Client: The target is a DUF5615 domain-containing protein from a Chloroflexota bacterium: MRVKLDENLPLELKRLFMDSGHDADTVLDEGMGGASDSEVLAACLVEERVLVTQDVDFADIRAYSPGEYPGIIVFRLANQSRNTVMEVGTRLIRTLDRSSPEGHLWIVEDARVRIRD

My starting antibody Fv is: VH: EVQLQESGPSLVKPSQTLSLTCSVTGDSVTSGISSWIRKFPGNKLEYMGYILPRGDTYYHPSLKSRISITRDTSKNQYYLQLNSVTTEDTATYYCARRSTYYWGQGTSVTVSS VL: DIVLTQSPATLSVTPGDSVSLSCRASQSFSNNLHWYQQKSHESPRLLIKYATTLMSGIPSRFSGSGSGTDFTLSINSVETEDFGMYFCQQVGLTDTTFGGGTKLEIK

The two are predicted to dock like this:
């Protein structure tokens, strides 16, 4: 799966995706630090990448219709420590082996993944 | 099957506006990226710009002052306008969709007095 | 802006030869690189997406490789229908660019 990680996620998460056989880049890899939310989503659409982010603004389906994008995954965590993000990321990768986020909004919480359409 | 067809004039005078239409069948113009590409004499390709499903547009910096890409969802068409053309705008113009997965047949445009 | 440099500009071969076409980027980017074939009087045809993924309906003698700044399109045992222009393209938000092309012609 092709993914784009927002600049606020740990670089270790990119490596986790790559080690699991996914093609991952980050907003920073492309010199897009400080890009607007709409620019980040446009890049994801142009590059056919699922967005992975901690920015809950991407979870607003009135602003971003999930069916128009390759997929949007928003981490909404009560505990935002690096260790928790990495544990949740590992669980997410196992979920990706079974399900595709294409055309969907996934909300990843500390213990579960929810699909919001 | 997705099909794209360009239409418009084959000859435009310098300083005029070039206006092209891409007619889309088999897909909605709002279901992905709609773009314009041109091929100059000598086989150089230039990605001119695109319009997103939401209507946002992005243009090649060298064209930004004179290019406009728009669409009409009721006709399932999108358009190129290129203002103030010169002989250097002589090219074959292509519409392309889903990034560049689907290409039209291309339309040859000559800019000449 | 990313500049894509394709080499050689012209490659003359006999059918049955195996060839490699180079595309080099001025700076590193993700594997958002596509390869196209364009024959005379035809529209470009997508052969390879994302550096290595062969498109449906494209013969298996075509393959793509590389990453970072160096990318290669390989044709194992060129056939007569393979002659024409080959372009690489990198895809970005505001910096989508094509290489200058390689002409594959009969020797």
């Amino acid at each position: 799966m092709r993914v784009k990680l927002d600049e606020n996620l740990p670089l270790e998460l990119k490596r986790l995706f790559m080690d699991s056989g996914h093609d991952a880049d980050t907003v920073l890899d492309e010199g897009m630090g400080g890009a607007s939310d709409s620019e980040v989503l446009a890049a994801c659409l142009v590059e056919e990448r699922v967005l992975v982010t901690q920015d809950v603004d991407f979870a607003d389906i009135r602003a971003y219709s999930p069916g128009e994008y390759p997929g949007i995954i928003v981490f909404r965590l009560a505990n935002q420590s690096r260790n928790t993000v990495m544990e949740v990321g590992t669980r997410l990768i196992r979920t990706l082996d079974r399900s595709s986020p294409e055309g969907h909004l996934w909300i990843v919480e500390d213990a579960r993944v929810r699909i919001r359409d | 099957e997705v099909q794209l067809q360009e239409s418009g004039p084959s000859l435009v005078k310098p300083s005029q506006t070039l206006s092209l239409t891409c007619s889309v069948t088999g897909d909605s113009v709002t279901s992905g990226i709609s773009s314009w590409i041109r091929k100059f004499p000598g086989n150089k390709l230039e990605y001119m710009g695109y319009i997103l499903p939401r209507g946002d547009t992005y243009y090649h910096p060298s064209l930004k002052s004179r290019i406009s890409i728009t669409r009409d969802t009721s006709k399932n068409q999108y358009y190129l306008q290129l203002n103030s053309v010169t002989t250097e705008d002589t090219a074959t113009y292509y519409c392309a969709r889903r990034s560049t997965y689907y290409w039209g047949q291309g339309t040859s445009v000559t800019v000449s007095s | 802006d990313i500049v894509l440099t394709q080499s050689p500009a012209t490659l003359s071969v006999t059918p049955g030869d195996s060839v490699s076409l180079s595309c080099r980027a001025s700076q590193s980017f993700s594997n958002n690189l596509h390869w196209y074939q364009q024959k005379s009087h035809e529209s470009p045809r997508l052969l390879i997406k994302y550096a290595t993924t062969l498109m449906s309906g494209i013969p298996s003698r075509f393959s793509g490789s590389g990453s970072g700044t160096d990318f290669t399109l390989s044709i194992n045992s060129v056939e007569t229908e393979d002659f024409g222009m080959y372009f690489c393209q990198q895809v970005g938000l505001t910096d989508t660019t094509f290489g200058g092309g390689t002409k594959l012609e009969i020797k």

Where does it sit?

Consultant: Over the target helix carrying A42, L45 and V46, with polar contacts to R2, D25, E47 and E48. All structures and outcomes here are computed predictions, not measurements. Numbering is sequential along each chain; binder residues are marked VH or VL, and unmarked residues are the target's.

Client: VH S99 and VL G92 both graze V46. Does the first step, VH S99L + VL G92L, improve binding, or is it a liability?

Consultant: It improves predicted binding, and both mutations are kept. Both leucines brush V46, VL L92 also reaches E30 and E47, and VH R98 gains a salt bridge to E48. That bridge may help, though neither mutation can be credited alone.

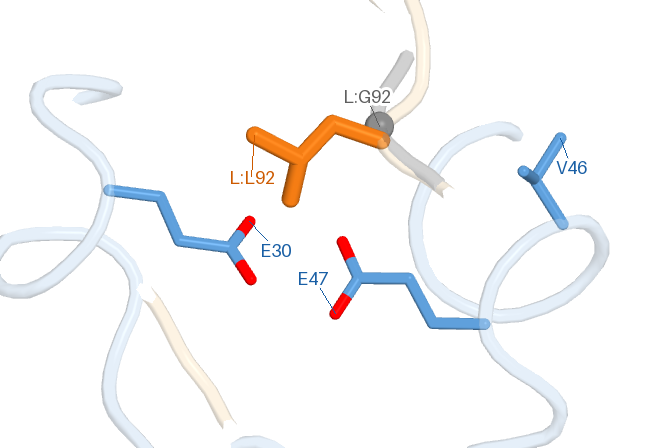
VL G92L beside E30, V46 and E47, with the old side chain gray, the new one orange and target residues blue. Each close-up shows one of several predicted models, with close polar atoms joined by dashes; the text counts only contacts that most of the models share.

Client: VL S30 hydrogen-bonds to D25. VL Y50 lies against R2 and E48, bonding to E48 and the E47 backbone. Would VL S30A + VL Y50A bind any differently from the best design so far?

Consultant: No, essentially no differently in the prediction, so neither is adopted. The alanines still touch D25 and R2, respectively, and the VL N31 backbone gains a bond to R2, perhaps offsetting those lost.

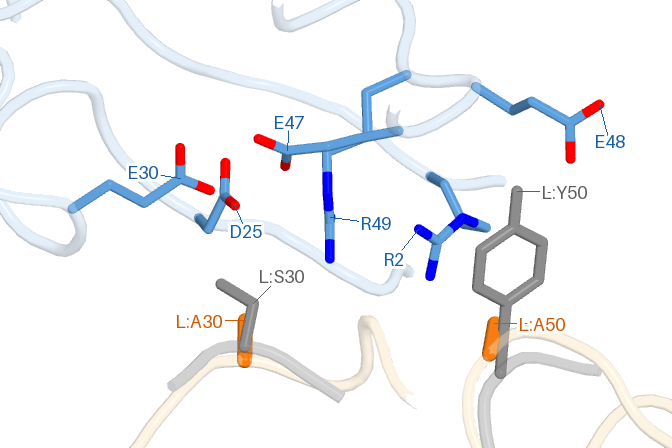
VL S30A + VL Y50A near R2, D25, E47 and E48.

Client: VL N31 skims R2, while VL N32 hydrogen-bonds to R2 and E47. What's VL N31T + VL N32R likely to do to binding?

Consultant: Likely diminish it greatly. No reliable pose emerges, so contacts can't explain why, though arginine may be too bulky or too positive beside R2.

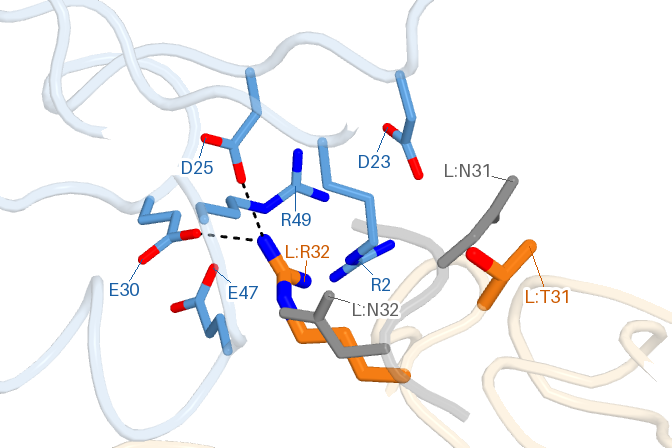
VL N31T + VL N32R with R2, E47 and R49.

Client: Does VL N32D + VL T52S make a weaker binder? It changes that same asparagine and a threonine with no lasting target contact.

Consultant: Yes, a much weaker one, as modelled. VL D32 forms salt bridges with R2 and R49 but sits close to D25, E30 and E47, and VL S30 loses its bond to D25. Repulsion probably outweighs attraction in this patch of mixed charge.

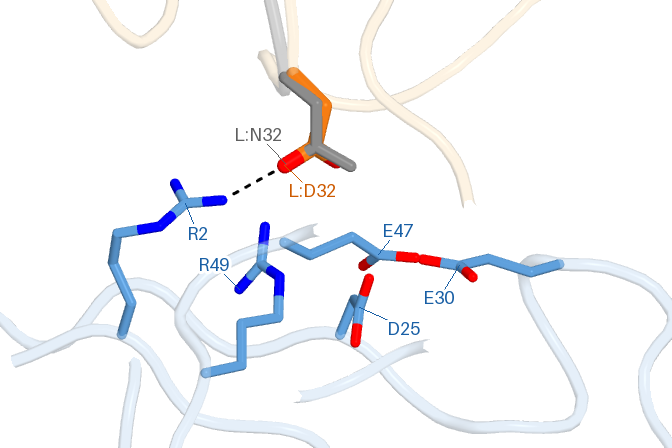
VL N32D among R2, D25, E30, E47 and R49.

Client: VL Y50I + VL L92A replaces the tyrosine bonded to E47 and E48 and the leucine grazing E30, V46 and E47. Improvement or liability?

Consultant: A predicted liability. The isoleucine still meets R2 and E48, but the alanine only brushes V46, and the links from VH R98 to E48 and VL N32 to E47 disappear. Since losing the tyrosine is tolerated in another pair, these indirect losses may matter more.

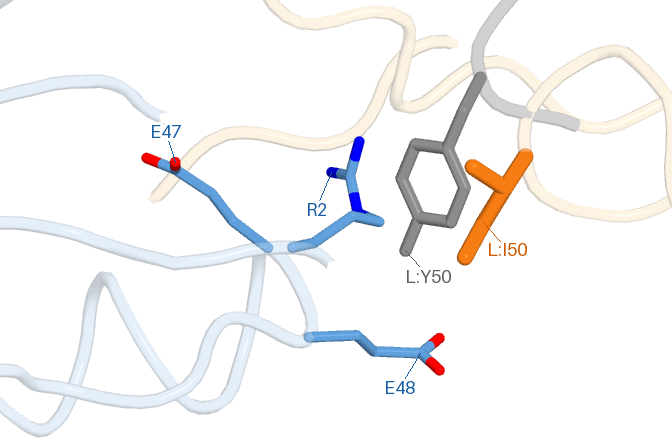
VL Y50I beside R2, E47 and E48.

Client: Would VL S30V + VL Y50N, again replacing the partners of D25 and E48, change binding?

Consultant: Yes, it's expected to bind more weakly. The pose shifts, leaving VL V30 just reaching D60 and A63, and VL N50 without a stable partner. The pair may no longer support the original placement.

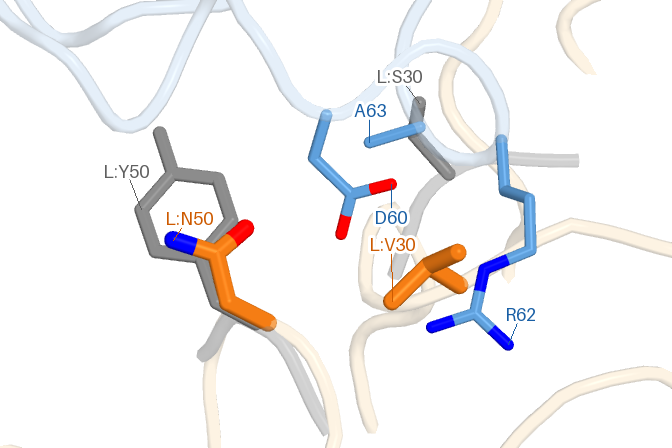
VL S30V + VL Y50N near D60, R62 and A63, with the old binder laid onto the new pose.

Client: Neither VL L33 nor VL T94 consistently touches the target. What's VL L33R + VL T94L likely to do to binding?

Consultant: Likely enhance it, making this the best design so far. Neither new residue holds a target contact, although the VL N31 backbone gains a bond to R2. The loops may settle differently, but the contacts offer no direct explanation.

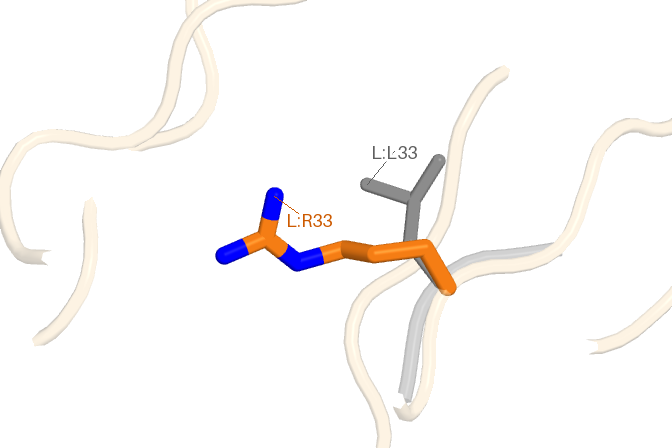
VL L33R, with no target residue close enough to draw.

Client: VH Y101 hydrogen-bonds to E48, and VL L93 rests on E39, A42 and A43. I wonder whether VH Y101F + VL L93G weakens binding.

Consultant: It's predicted to be stronger, in fact, and both carry forward. VH F101 only grazes E48, but the VL G93 backbone bonds to E47, VL L94 settles onto E39 and A42, and VH R54 gains a salt bridge to E68. VL V91 leaves V46. Glycine may let the neighboring leucine take over the helix face.

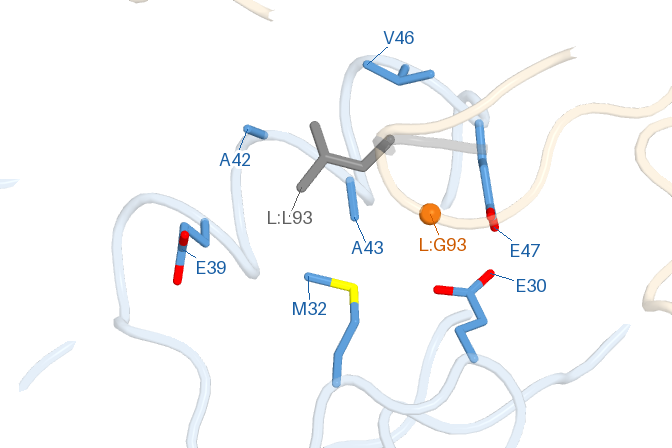
VL L93G beside E39, A42, A43 and E47.

Client: With VL G93 bonded to E47 and VL L94 covering M32, E39, A42 and A43, does VL G93L + VL L94T help or hurt?

Consultant: Neither; it's computed to be neutral and isn't kept. VL L93 returns to E39, A42 and A43, VL T94 disengages, and VL N32 gains a bond to E30. Apparently a leucine at either position can cover this surface.

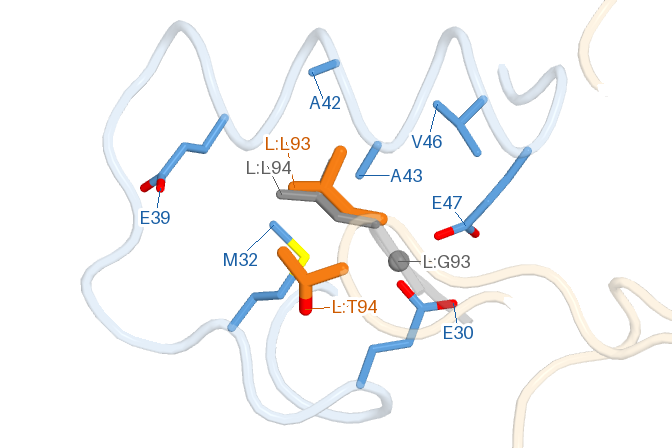
VL G93L + VL L94T near M32, E39, A42 and A43.

Client: VH L52 sits against A42, and VH F101 brushes E48. Would VH L52V + VH F101Y bind any differently?

Consultant: Yes, more weakly, by prediction. The valine meets L45 instead, and the tyrosine regains its E48 bond. However, VH R54 loses A63 and E68, and VH R98 loses its E48 bridge, which plausibly outweighs the gains.

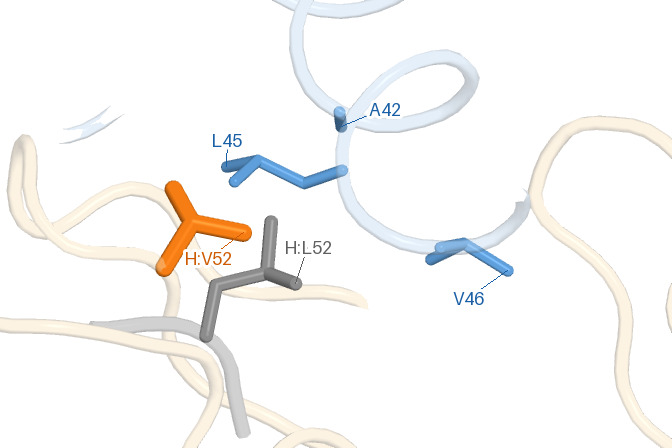
VH L52V beside A42, L45 and V46.

Client: VL Y50 now touches R2 and bonds to E48, while VL L92 leans on E30. What should I expect from VL Y50L + VL L92Y?

Consultant: Likely much weaker binding. VL Y92 adds a bond to the E30 backbone and VL L50 keeps only R2, while VL S30 releases D25 and VL N31 loses its R2 bond. The larger ring may be displacing that neighboring loop.

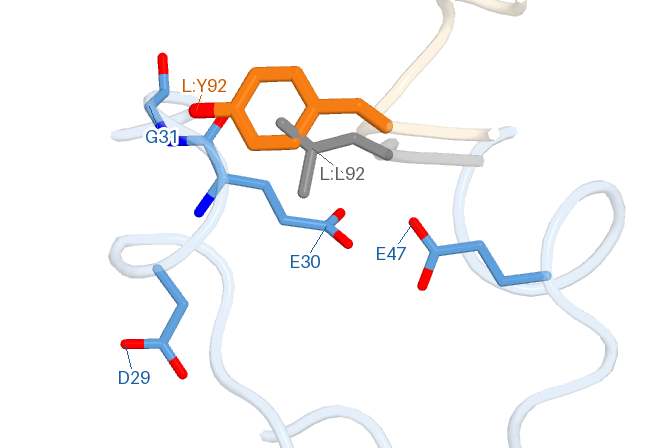
VL L92Y near D29, E30, G31 and E47.

Client: VH Y50 covers V46, and VH R54 engages the A63 backbone and E68. Does VH Y50W + VH R54M make a weaker binder?

Consultant: Yes, far weaker in the prediction. Tryptophan still covers V46, but methionine trades both polar links for contact with Y69. The lost charge is a plausible cause, though the bigger ring could contribute.

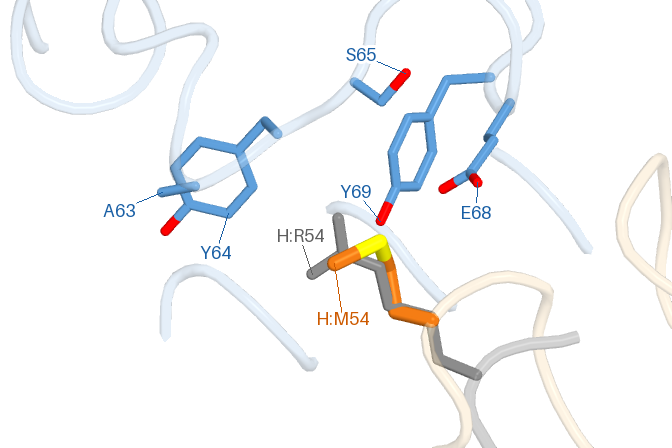
VH R54M beside A63, E68 and Y69.

Client: VH F101 skims E48, and the VL N31 backbone bonds to R2 and R49. Is VH F101R + VL N31K an improvement or a liability?

Consultant: A large predicted liability. The arginine finds no steady partner, and the new lysine only grazes R2 and D23. VL K49 gains a bridge to E48, but VH R54 and VH R98 lose theirs, and VL S30 loses its D25 bond. The added charges seem to disrupt existing pairings.

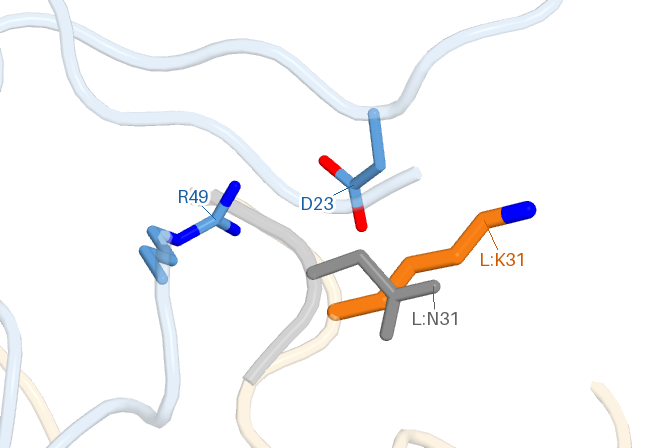
VL N31K near D23 and R49.

Client: Would VL S30T + VL Y50G alter binding, given that the serine holds D25 and the tyrosine R2 and E48?

Consultant: Yes, modelled binding weakens. Threonine keeps the D25 bond and reaches D29, while glycine scarcely meets R2, and VH R54 loses its E68 bridge. Glycine may offer too little to R2 or loosen the loop, but its effect isn't isolated.

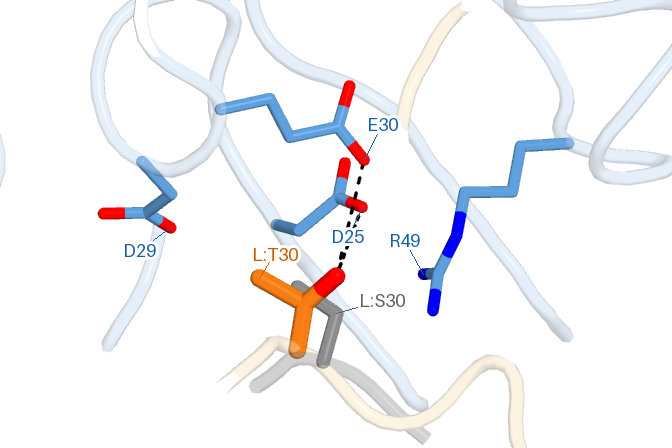
VL S30T beside D25, D29, E30 and R49.

Client: What's VH R54S + VL Y50F likely to do? It removes the arginine on A63 and E68, and the hydroxyl of the tyrosine bonded to E48.

Consultant: Likely diminish binding. Phenylalanine lies against R2 and E48, but serine has no lasting contact. A new bond from VH D56 to S38 apparently can't replace the arginine's long, charged reach.

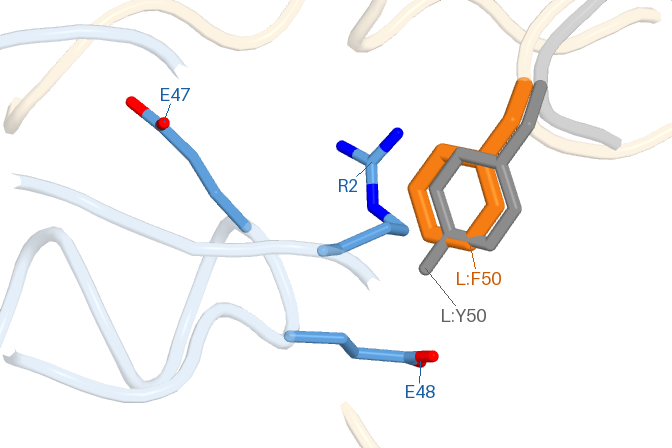
VL Y50F beside R2, E47 and E48.

Client: And does VH R54E + VL Y50R, changing those same partners of E68 and E48, weaken the binder?

Consultant: Yes, predicted binding falls sharply. VH E54 meets Y64 and bonds to Y69 instead. VL R50 bridges to E48 but lies near the positive R2, while VH Y50 leaves V46 and VL S30 leaves D25. Mismatched charge at both positions probably contributes.

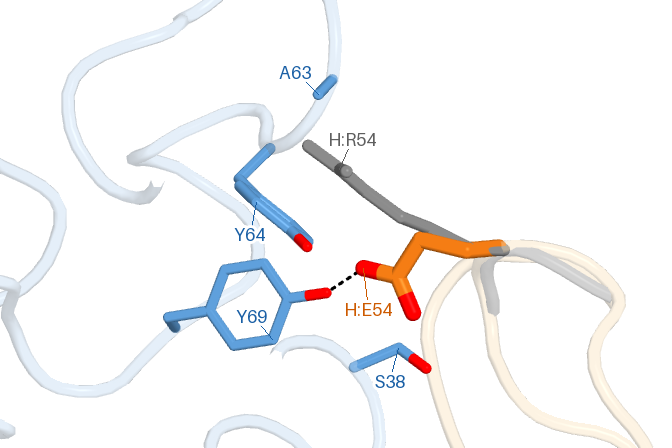
VH R54E near S38, A63, Y64 and Y69, with the old binder laid onto the new pose.

Client: Which design is best overall?

Consultant: The one from step eight, carrying VH S99L + VH Y101F + VL L33R + VL G92L + VL L93G + VL T94L. Its interface is confidently modelled, and it's predicted to bind far better than the start: VH: EVQLQESGPSLVKPSQTLSLTCSVTGDSVTSGISSWIRKFPGNKLEYMGYILPRGDTYYHPSLKSRISITRDTSKNQYYLQLNSVTTEDTATYYCARRLTFYWGQGTSVTVSS VL: DIVLTQSPATLSVTPGDSVSLSCRASQSFSNNRHWYQQKSHESPRLLIKYATTLMSGIPSRFSGSGSGTDFTLSINSVETEDFGMYFCQQVLGLDTTFGGGTKLEIK

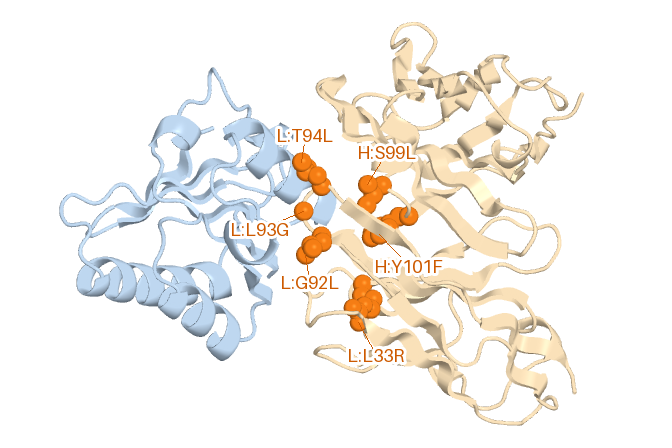
The final complex, with the target pale blue, the binder pale orange and side chains that differ from the start as orange spheres.

Client: So what does this target want from a binder?

Consultant: The predictions favor a hydrophobic center with well-placed polar partners around it. VH I33, VH Y50, VH L52, VH P53 and VH L99 cover A42, L45 and V46. VL L92 meets E30, and a leucine at VL 93 or VL 94 covers E39, A42 and A43.

At the rim, they favor arginines at VH 54 and VH 98 for E68 and E48, a small residue at VL 30 beside D25, and neutral asparagine at VL 32 among R2, E47 and R49. Tyrosine is a reasonable choice at VL 50, although alanine is tolerated alongside VL S30A.

They disfavor charge at VL 32, replacing VH R54, extra positive charge at VH 101 and VL 31, and possibly a bulky ring at VL 92. Every step pairs two mutations, so these preferences for single positions remain inferences.